# Tuning a helical minibinder against a bacterial DUF2089 protein

The starting design was a 63-residue minibinder, two helices joined by a loop, aimed at a bacterial DUF2089 domain-containing protein. How it sat on the target was uncertain, because it could not be placed with confidence. All structures and changes in binding described here were predicted, not measured.

Target sequence: MARLIGACPSCDSPMIVRRLECPECGTGVDGHFDAGPLARLNREQLAFVETFLRARGKIKDVEEELGISYPTVVARLNDVLVALGFETGEDPRDAERRQRILDELAAGRISAAEAAEQLRALAARDG

Starting binder: MSRKKRKKLVDMLAANYEIIELFEDNLRRNDKADDETRGILMRIIAAIQADQVEIIEELEEDE

This is the structural model for those sequences.
């Protein structure tokens, strides 16, 4: 069965669905149906999302299943977010503060509990 | 645990925080996302947050 086309091949606008049919009983429904946000993803991106959800967001499991590096998993997720129309406005200073905490944790200079507390406090500043 | 394993766990934690910030920031700023998209993002955030707890617990067990 062919994959649903999510974007117009001429103008890249979202496609709509006009007819659905039940394969069990043959009931047809005609209308103007949104193809949904996942229809914007290409085949590879959709397979990645399915893997990511099956892993329940556990990037370690995605890394193992796909045989790709942890940074590559993160990059692919970011590409999916962009394809879905999402953007980030994170302050670069907050990203830098977060990285400093993580560097201290990696070096063993703070405990995991201390790092979690500091990261929690950093996130609360945005709230 | 070895330095390599500790570094890997910390890198996983760093990636999780980056993803959570991306999703939360998009939820805060994108008022045009429909309810279905918002629901999906919230479930993903919750799953990643659960993974963060497991990573922290693994790091703590080795301390």
């Amino acid at each position: 069965m062919a994959r649903l086309i999510g974007a117009c091949p001429s103008c890249d606008s979202p496609m709509i669905v006009r007819r659905l049919e039940c394969p069990e009983c043959g009931t047809g429904v005609d209308g103007h149906f949104d193809a949904g946000p996942l229809a914007r993803l290409n085949r590879e991106q959709l397979a990645f999302v399915e893997t990511f959800l099956r892993a329940r967001g556990k990037i370690k499991d995605v890394e193992e299943e796909l045989g790709i590096s942890y940074p590559t998993v993160v990059a692919r997720l970011n590409d999916v977010l962009v394809a879905l129309g999402f953007e980030t406005g994170e302050d670069p200073r907050d990203a830098e503060r977060r990285q400093r905490i993580l560097d201290e944790l990696a070096a063993g200079r703070i405990s995991a509990a201390e790092a979690a507390e500091q990261l929690r406090a950093l996130a609360a500043r945005d709230g | 645990m070895s330095r390599k394993k500790r570094k890997k766990l910390v890198d996983m934690l760093a990636a999780n925080y980056e993803i959570i910030e991306l999703f939360e920031d998009n939820l805060r700023r994108n008022d045009k996302a429909d309810d279905e998209t918002r629901g999906i993002l919230m479930r993903i955030i919750a799953a990643i947050q659960a993974d963060q707890v497991e990573i922290i617990e693994e790091l703590e067990e080795d301390e």

Each variant was built on the best design so far, called the template, and compared with it. Changes always refer to binder residues.

## 1. Positions 12, 25, 29 and 56

M12L+D25L+R29I+I56A was disfavored by the calculation. It replaced methionine and two charged residues in the first helix with aliphatic ones, and shortened a side chain in the second. Neither design had a reliable placement, so contacts could not explain the result. The starting design remained the template.

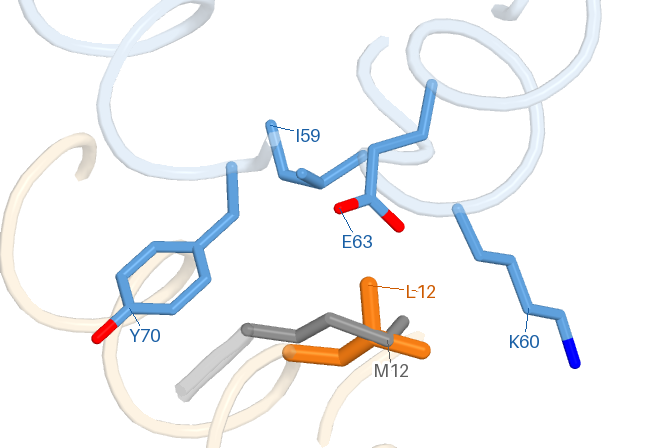
M12L near target I59, K60, E63 and Y70, with the old side chain gray, the new one orange and target residues blue. Each close-up shows one of several predicted models, with close polar atoms joined by dashes; the text follows the consensus of the predictions, so the two can differ.

## 2. Positions 18 and 22

E18S+L22D was predicted to be tolerated, scoring about the same as the template. In effect, it moved a negative charge one turn along the first helix and removed a leucine. With the binding mode still unresolved, the tie said little about either position, and the template was kept.

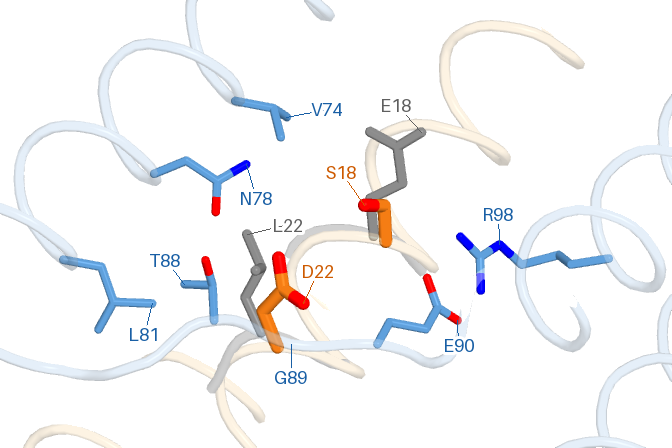
L22D and E18S with target V74, L81, T88 and R98.

## 3. Positions 10, 16, 56 and 59

With V10T+N16D+I56L+L59I, the modelled interface improved, and a definite pose emerged. In the binder's first helix, T10 rested against target L105 and A106, while D16 hydrogen-bonded to target Y70. In the second, I59 packed against target L105 and A112, and L56 grazed the same area.

That nonpolar patch plausibly suited the aliphatic side chains and threonine's methyl group, though no single change could be credited. This variant became the template.

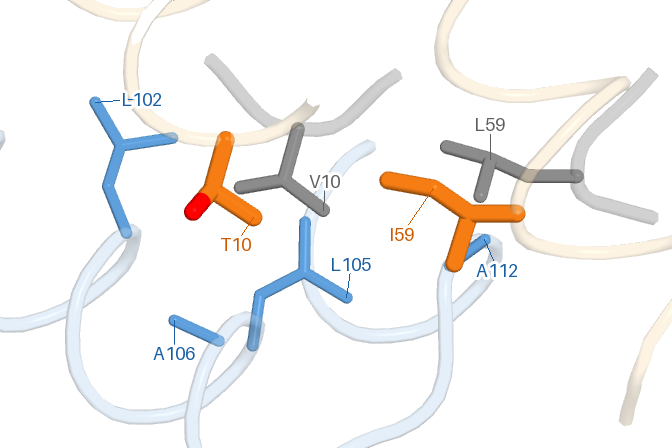
V10T and L59I with target L102, L105, A106 and A112.

## 4. Positions 13, 17, 22 and 51

L13A+Y17F+L22I+D51P was predicted to be severely damaging and left no dependable pose. Binder L13 had packed against target L102, Y17 against target R98 and L119, and L22 against target L81 and the F86–T88 loop. Binder D51 had made only light contact.

Shortening or reshaping the leucines may have loosened the packing, and proline probably disturbed the second helix. The template stood.

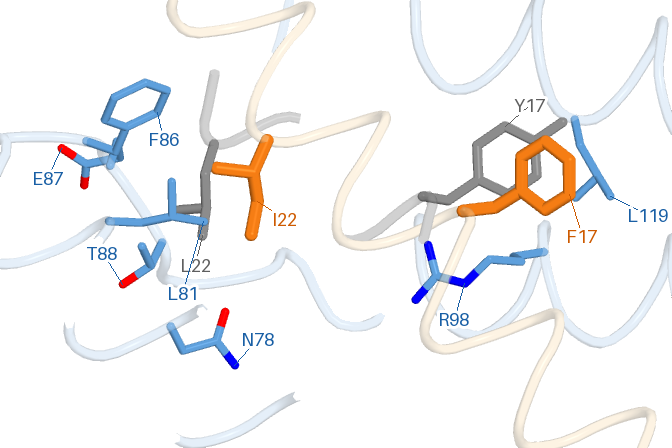
L22I and Y17F with target L81, F86, T88, R98 and L119.

## 5. Position 47

A47L alone was inferior by the score, and the binder could no longer be placed reliably. Binder A47, in the second helix, had lain against target G57. Glycine has no side chain, so this was a close approach to the target's backbone, probably with too little room for leucine. Alanine was retained.

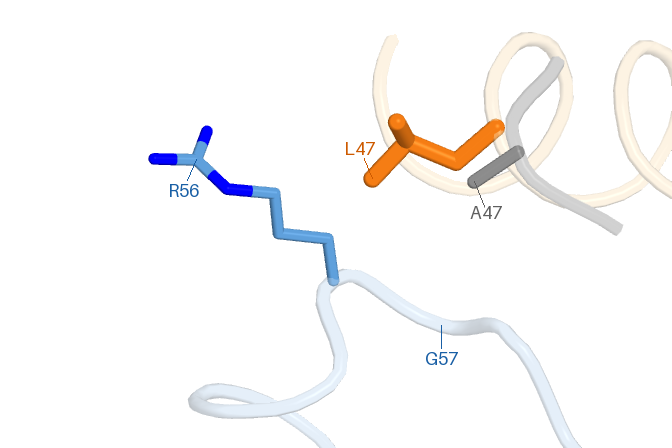
A47L beside target R56 and G57.

## 6. Position 19

The modelled interface deteriorated with I19T, and the pose became uncertain. From the first helix, binder I19 had packed against target V74, L77 and L81. Threonine keeps isoleucine's branching but is smaller and carries a hydroxyl, which likely made it a poor partner for three aliphatic residues. The template kept I19.

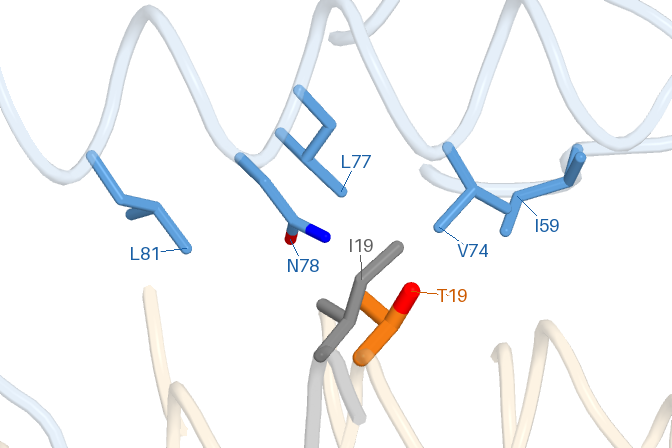
I19T with target I59, V74, L77, N78 and L81.

## 7. Positions 13, 21, 47 and 54

L13T+E21D+A47L+E54T was strongly disfavored by the calculation, with no trustworthy pose. It repeated A47L, already unfavorable alone. It also put a smaller, polar residue where binder L13 had met target L102, and removed the charge behind binder E54's salt bridge to target K58. E21D preserved a negative charge at a position that had lain near target E90. Several of these could have contributed, and none was adopted.

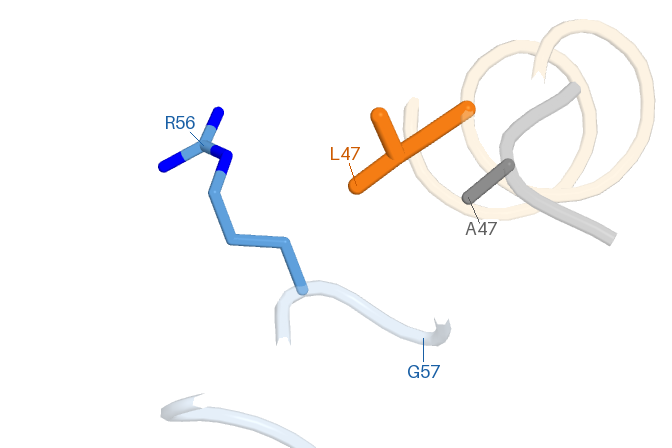
A47L near target R56 and G57, with the variant overlaid on the earlier design's pose.

## 8. Positions 13 and 17

L13I+Y17L was inferior by the score, although the pose survived. Binder I13 still met target L102, and L17 still met target R98 and L119. Elsewhere, binder N26 gained a hydrogen bond to the backbone of target E87, and binder L41 reached target F86. These contacts did not explain the decline. The template was unchanged.

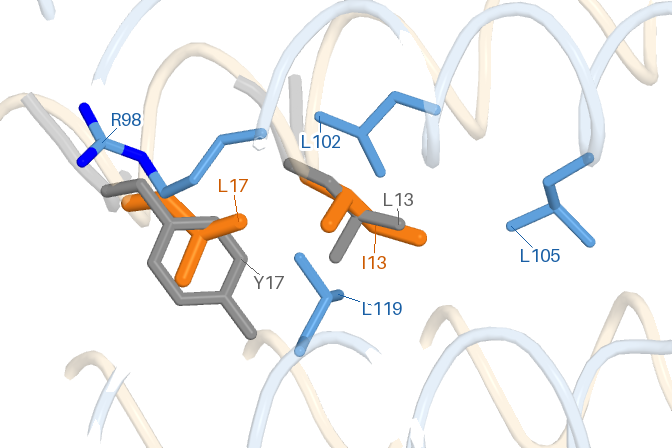
Y17L and L13I with target R98, L102, L105 and L119.

## 9. Position 41

L41F was predicted to be advantageous. In the template, this second-helix leucine had no consistent contact with the target, whereas phenylalanine packed against F86 in a target loop. The larger ring presumably bridged the gap and gave that aromatic residue a matching surface. The gain belonged to this single change, and the variant became the template.

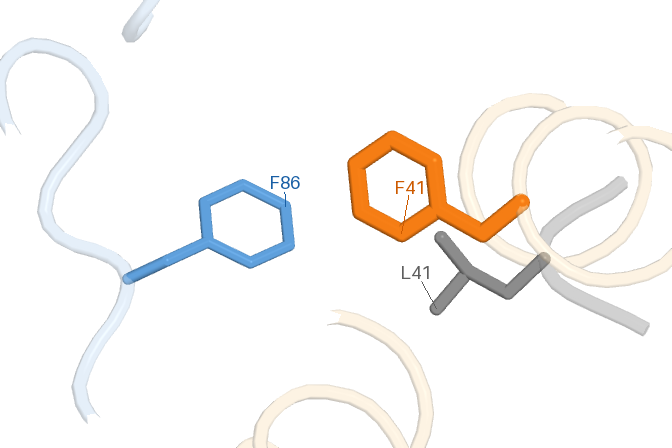
L41F beside target F86.

## 10. Positions 17 and 23

Y17N+F23Y made the modelled interface deteriorate sharply, leaving the placement unresolved. Binder Y17 had lain against target R98 and L119, and binder F23 against target L81 and F86. Tyrosine at 23 may have pushed a hydroxyl into a nonpolar contact, but the pairing could not separate that from the loss of the ring at 17. The template stayed.

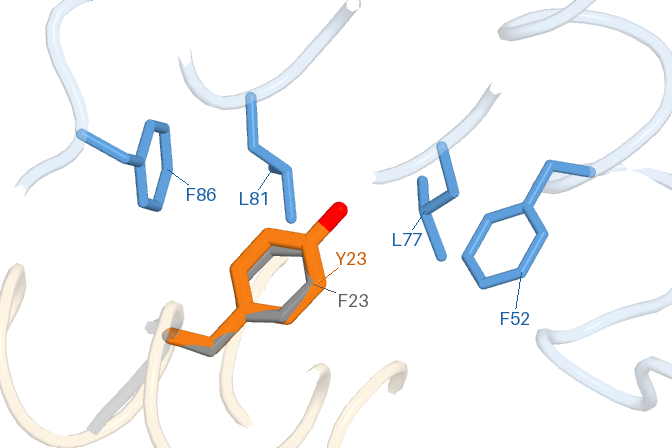
F23Y with target F52, L77, L81 and F86, the variant superimposed on the earlier design's pose.

## 11. Positions 6, 47, 48 and 63

R6K+A47Q+I48R+E63D was far inferior by the score and lacked a credible pose. Binder R6 had hydrogen-bonded to the backbone of target L105 and I110, a role lysine may fill less well than arginine with its broad guanidinium group. Binder A47 and I48, both lightly touching target G57, became longer and polar. In the binder's tail, E63 had contacted target S111 and A112. The cause could not be isolated, and the variant was dropped.

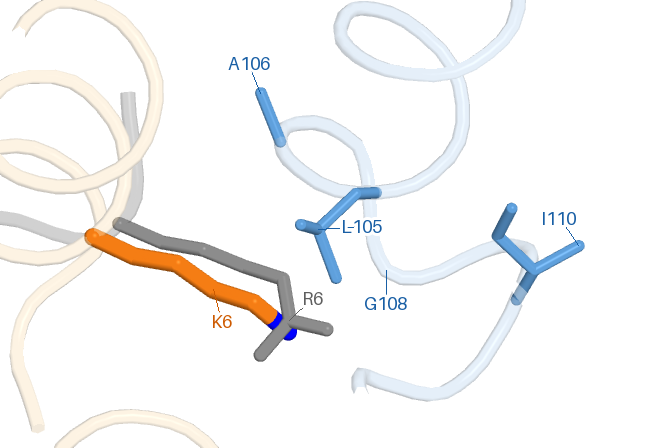
R6K with target L105, A106, G108 and I110.

## 12. Positions 7, 10, 17 and 51

For K7M+T10S+Y17E+D51E, the calculation predicted heavy damage and gave no secure placement. Binder K7 had only brushed target A106, but T10 had packed against target L105 and A106, and serine lacks its methyl. Y17E put a charge beside target L119. Lengthening binder D51 may also have upset its hydrogen bond to the backbone of target I59. The template was retained.

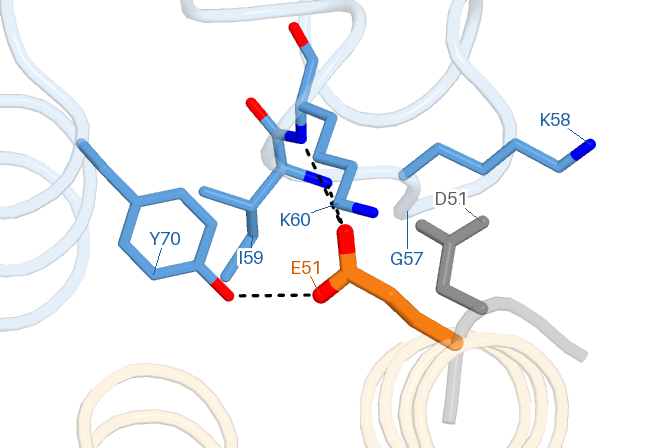
D51E with target K58, I59, K60 and Y70.

## 13. Positions 12 and 13

M12Y+L13I was markedly disfavored by the calculation, and confidence in the pose was lost. Binder M12 had packed against target Y70, and L13 against target L102. Isoleucine branches close to the backbone, which can alter helical packing, and it had appeared in variant 8 as well. Still, neither it nor the bulkier tyrosine had been tested alone. Neither was kept.

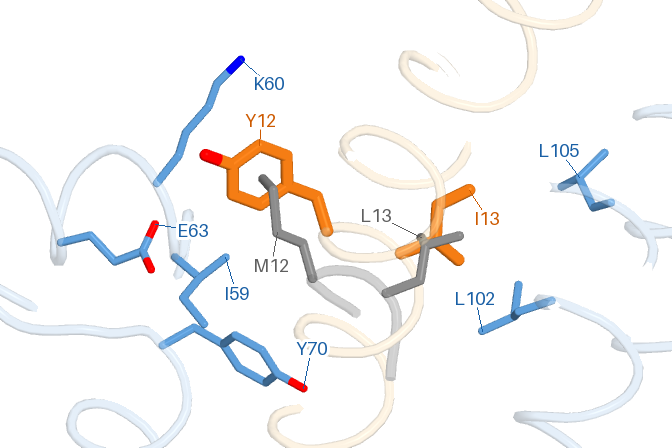
M12Y and L13I with target K60, E63, Y70 and L102.

## 14. Positions 7, 19, 25 and 54

K7E+I19G+D25V+E54M proved much inferior by the score, with no reliable pose. Glycine removed the side chain that binder I19 had set against target V74, L77, N78 and L81, a likely liability given the I19T result. Valine could not reproduce binder D25's side-chain hydrogen bonding at the target's T88–E90 loop, and methionine could not replace binder E54's salt bridge to target K58. K7E reversed a charge at the interface's edge. The template held.

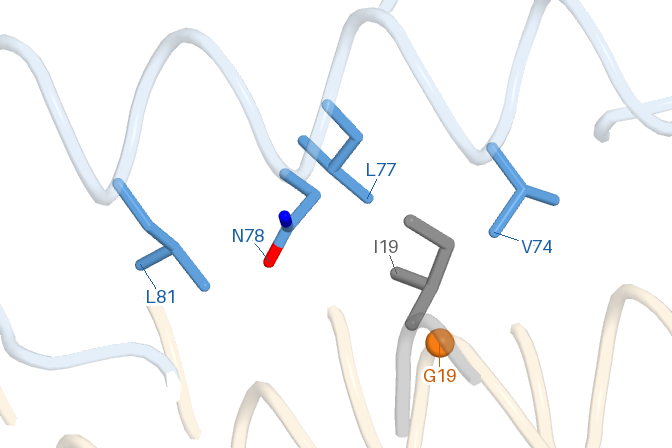
I19G with target V74, L77, N78 and L81.

## 15. Positions 12, 14, 25 and 43

With M12Y+A14G+D25R+R43L, the modelled interface improved greatly, and the pose shifted. Where binder M12 had met only target Y70, Y12 also packed against target I59, K60 and E63 and hydrogen-bonded to that glutamate. Binder R25 kept a bond to the backbone of target G89 but lost aspartate's other loop contacts. Binder position 14 still touched only lightly, and 43 had no stable contact.

Binder D11 took over from D16 as the hydrogen-bond partner of target Y70, and binder R6 exchanged its backbone bond to target I110 for one to A106. Tyrosine's ring and hydroxyl offered a plausible explanation for the gain, but M12Y had also been in variant 13, so its benefit, if any, depended on context. All four changes entered the template.

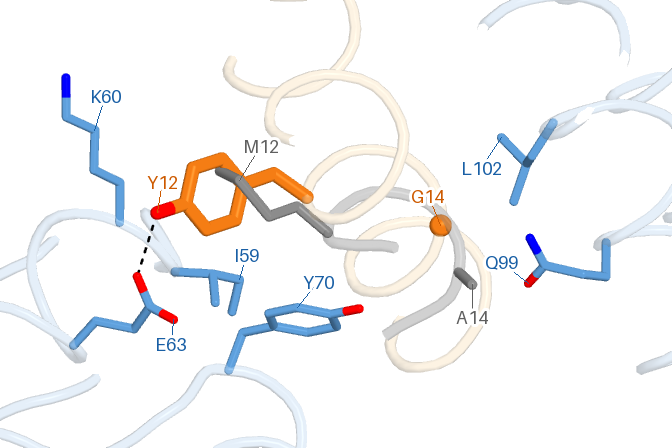
M12Y and A14G with target I59, K60, E63, Y70 and L102.

## 16. Positions 21 and 37

E21S+T37V was disfavored by the calculation. Serine removed binder E21's like-charge encounter with target D126 and hydrogen-bonded to target E90. In the second helix, valine kept threonine's contact with target F86 and added one with target P37. However, binder E18 lost its packing against target V74 and R98, which may have outweighed the local gains. The template did not change.

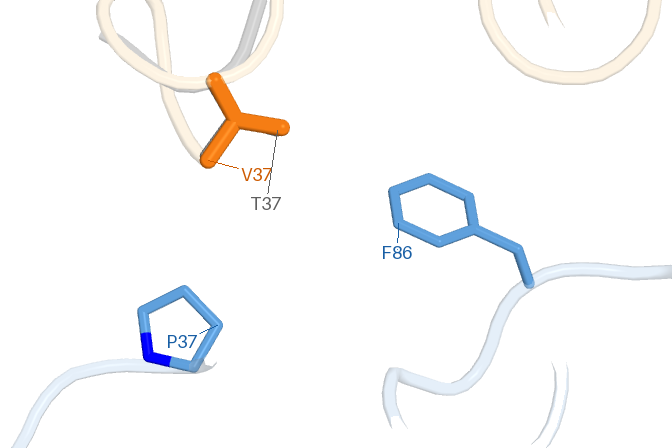
T37V with target P37 and F86.

## 17. Positions 17 and 33

Y17N+A33M was superior by the score. Binder N17 preserved tyrosine's packing against target L119 and added a hydrogen bond to its backbone. In the binder's loop, M33 met target F86 as alanine had, though with more nonpolar surface to offer. Binder L13 also reached target L119, while binder I44 lost contact with target F52.

Y17N had been part of variant 10, suggesting that F23Y or the earlier pose accounted for that decline. Both changes were carried forward, with neither individually credited.

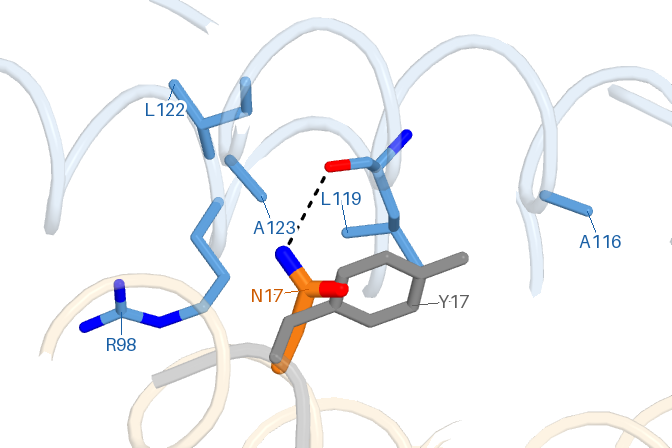
Y17N with target R98, A116, L119, L122 and A123.

## The resulting design

Variant 17 was the best overall, far superior to the start by the score and with a confidently predicted interface. It combined the changes from variants 3, 9, 15 and 17.

Final binder: MSRKKRKKLTDYLGADNEIIELFERNLRRNDKMDDETRGIFMLIIAAIQADQVEILEEIEEDE

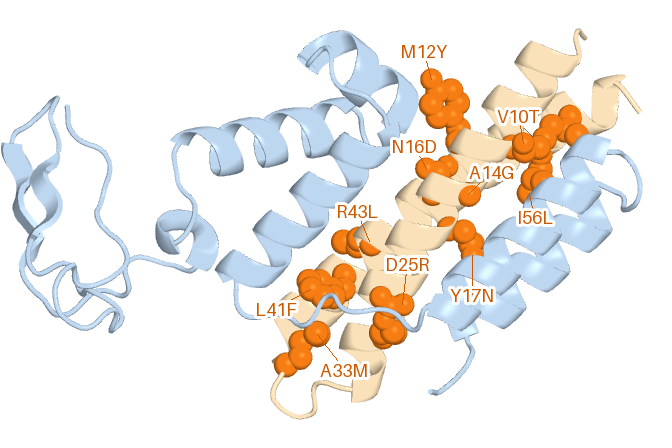
The whole final complex, with the target pale blue, the binder pale orange and side chains that differ from the start as orange spheres.

## What the predictions favored at this site

The predictions favored a first helix presenting nonpolar side chains to the target's helices. Binder I19 met target I59, V74 and L77, with binder L22 and F23 continuing onto target L81. Binder L13 covered target L102 and L119, while binder T10, L56 and I59 shared the target patch from L105 to A116. Target F86 favored an aromatic partner at binder position 41, joined by binder M33 and T37.

Polar groups complemented this packing in the best model. Binder Y12 bonded to target E63, and binder D11 to target Y70. Binder R6, N17, R25 and N26 bonded to the target's backbone. Salt bridges linked binder E18 and E21 to target R98, binder E54 to target K58, and binder R28 to target D126. These preferences were less certain, since none was tested alone.

The clearest things to avoid were a smaller, polar residue at binder position 19 and bulk at 47. More tentatively, the calculations argued against replacing binder L13, adding a hydroxyl at 23 or removing the charge at 54, all of which occurred only in disfavored combinations.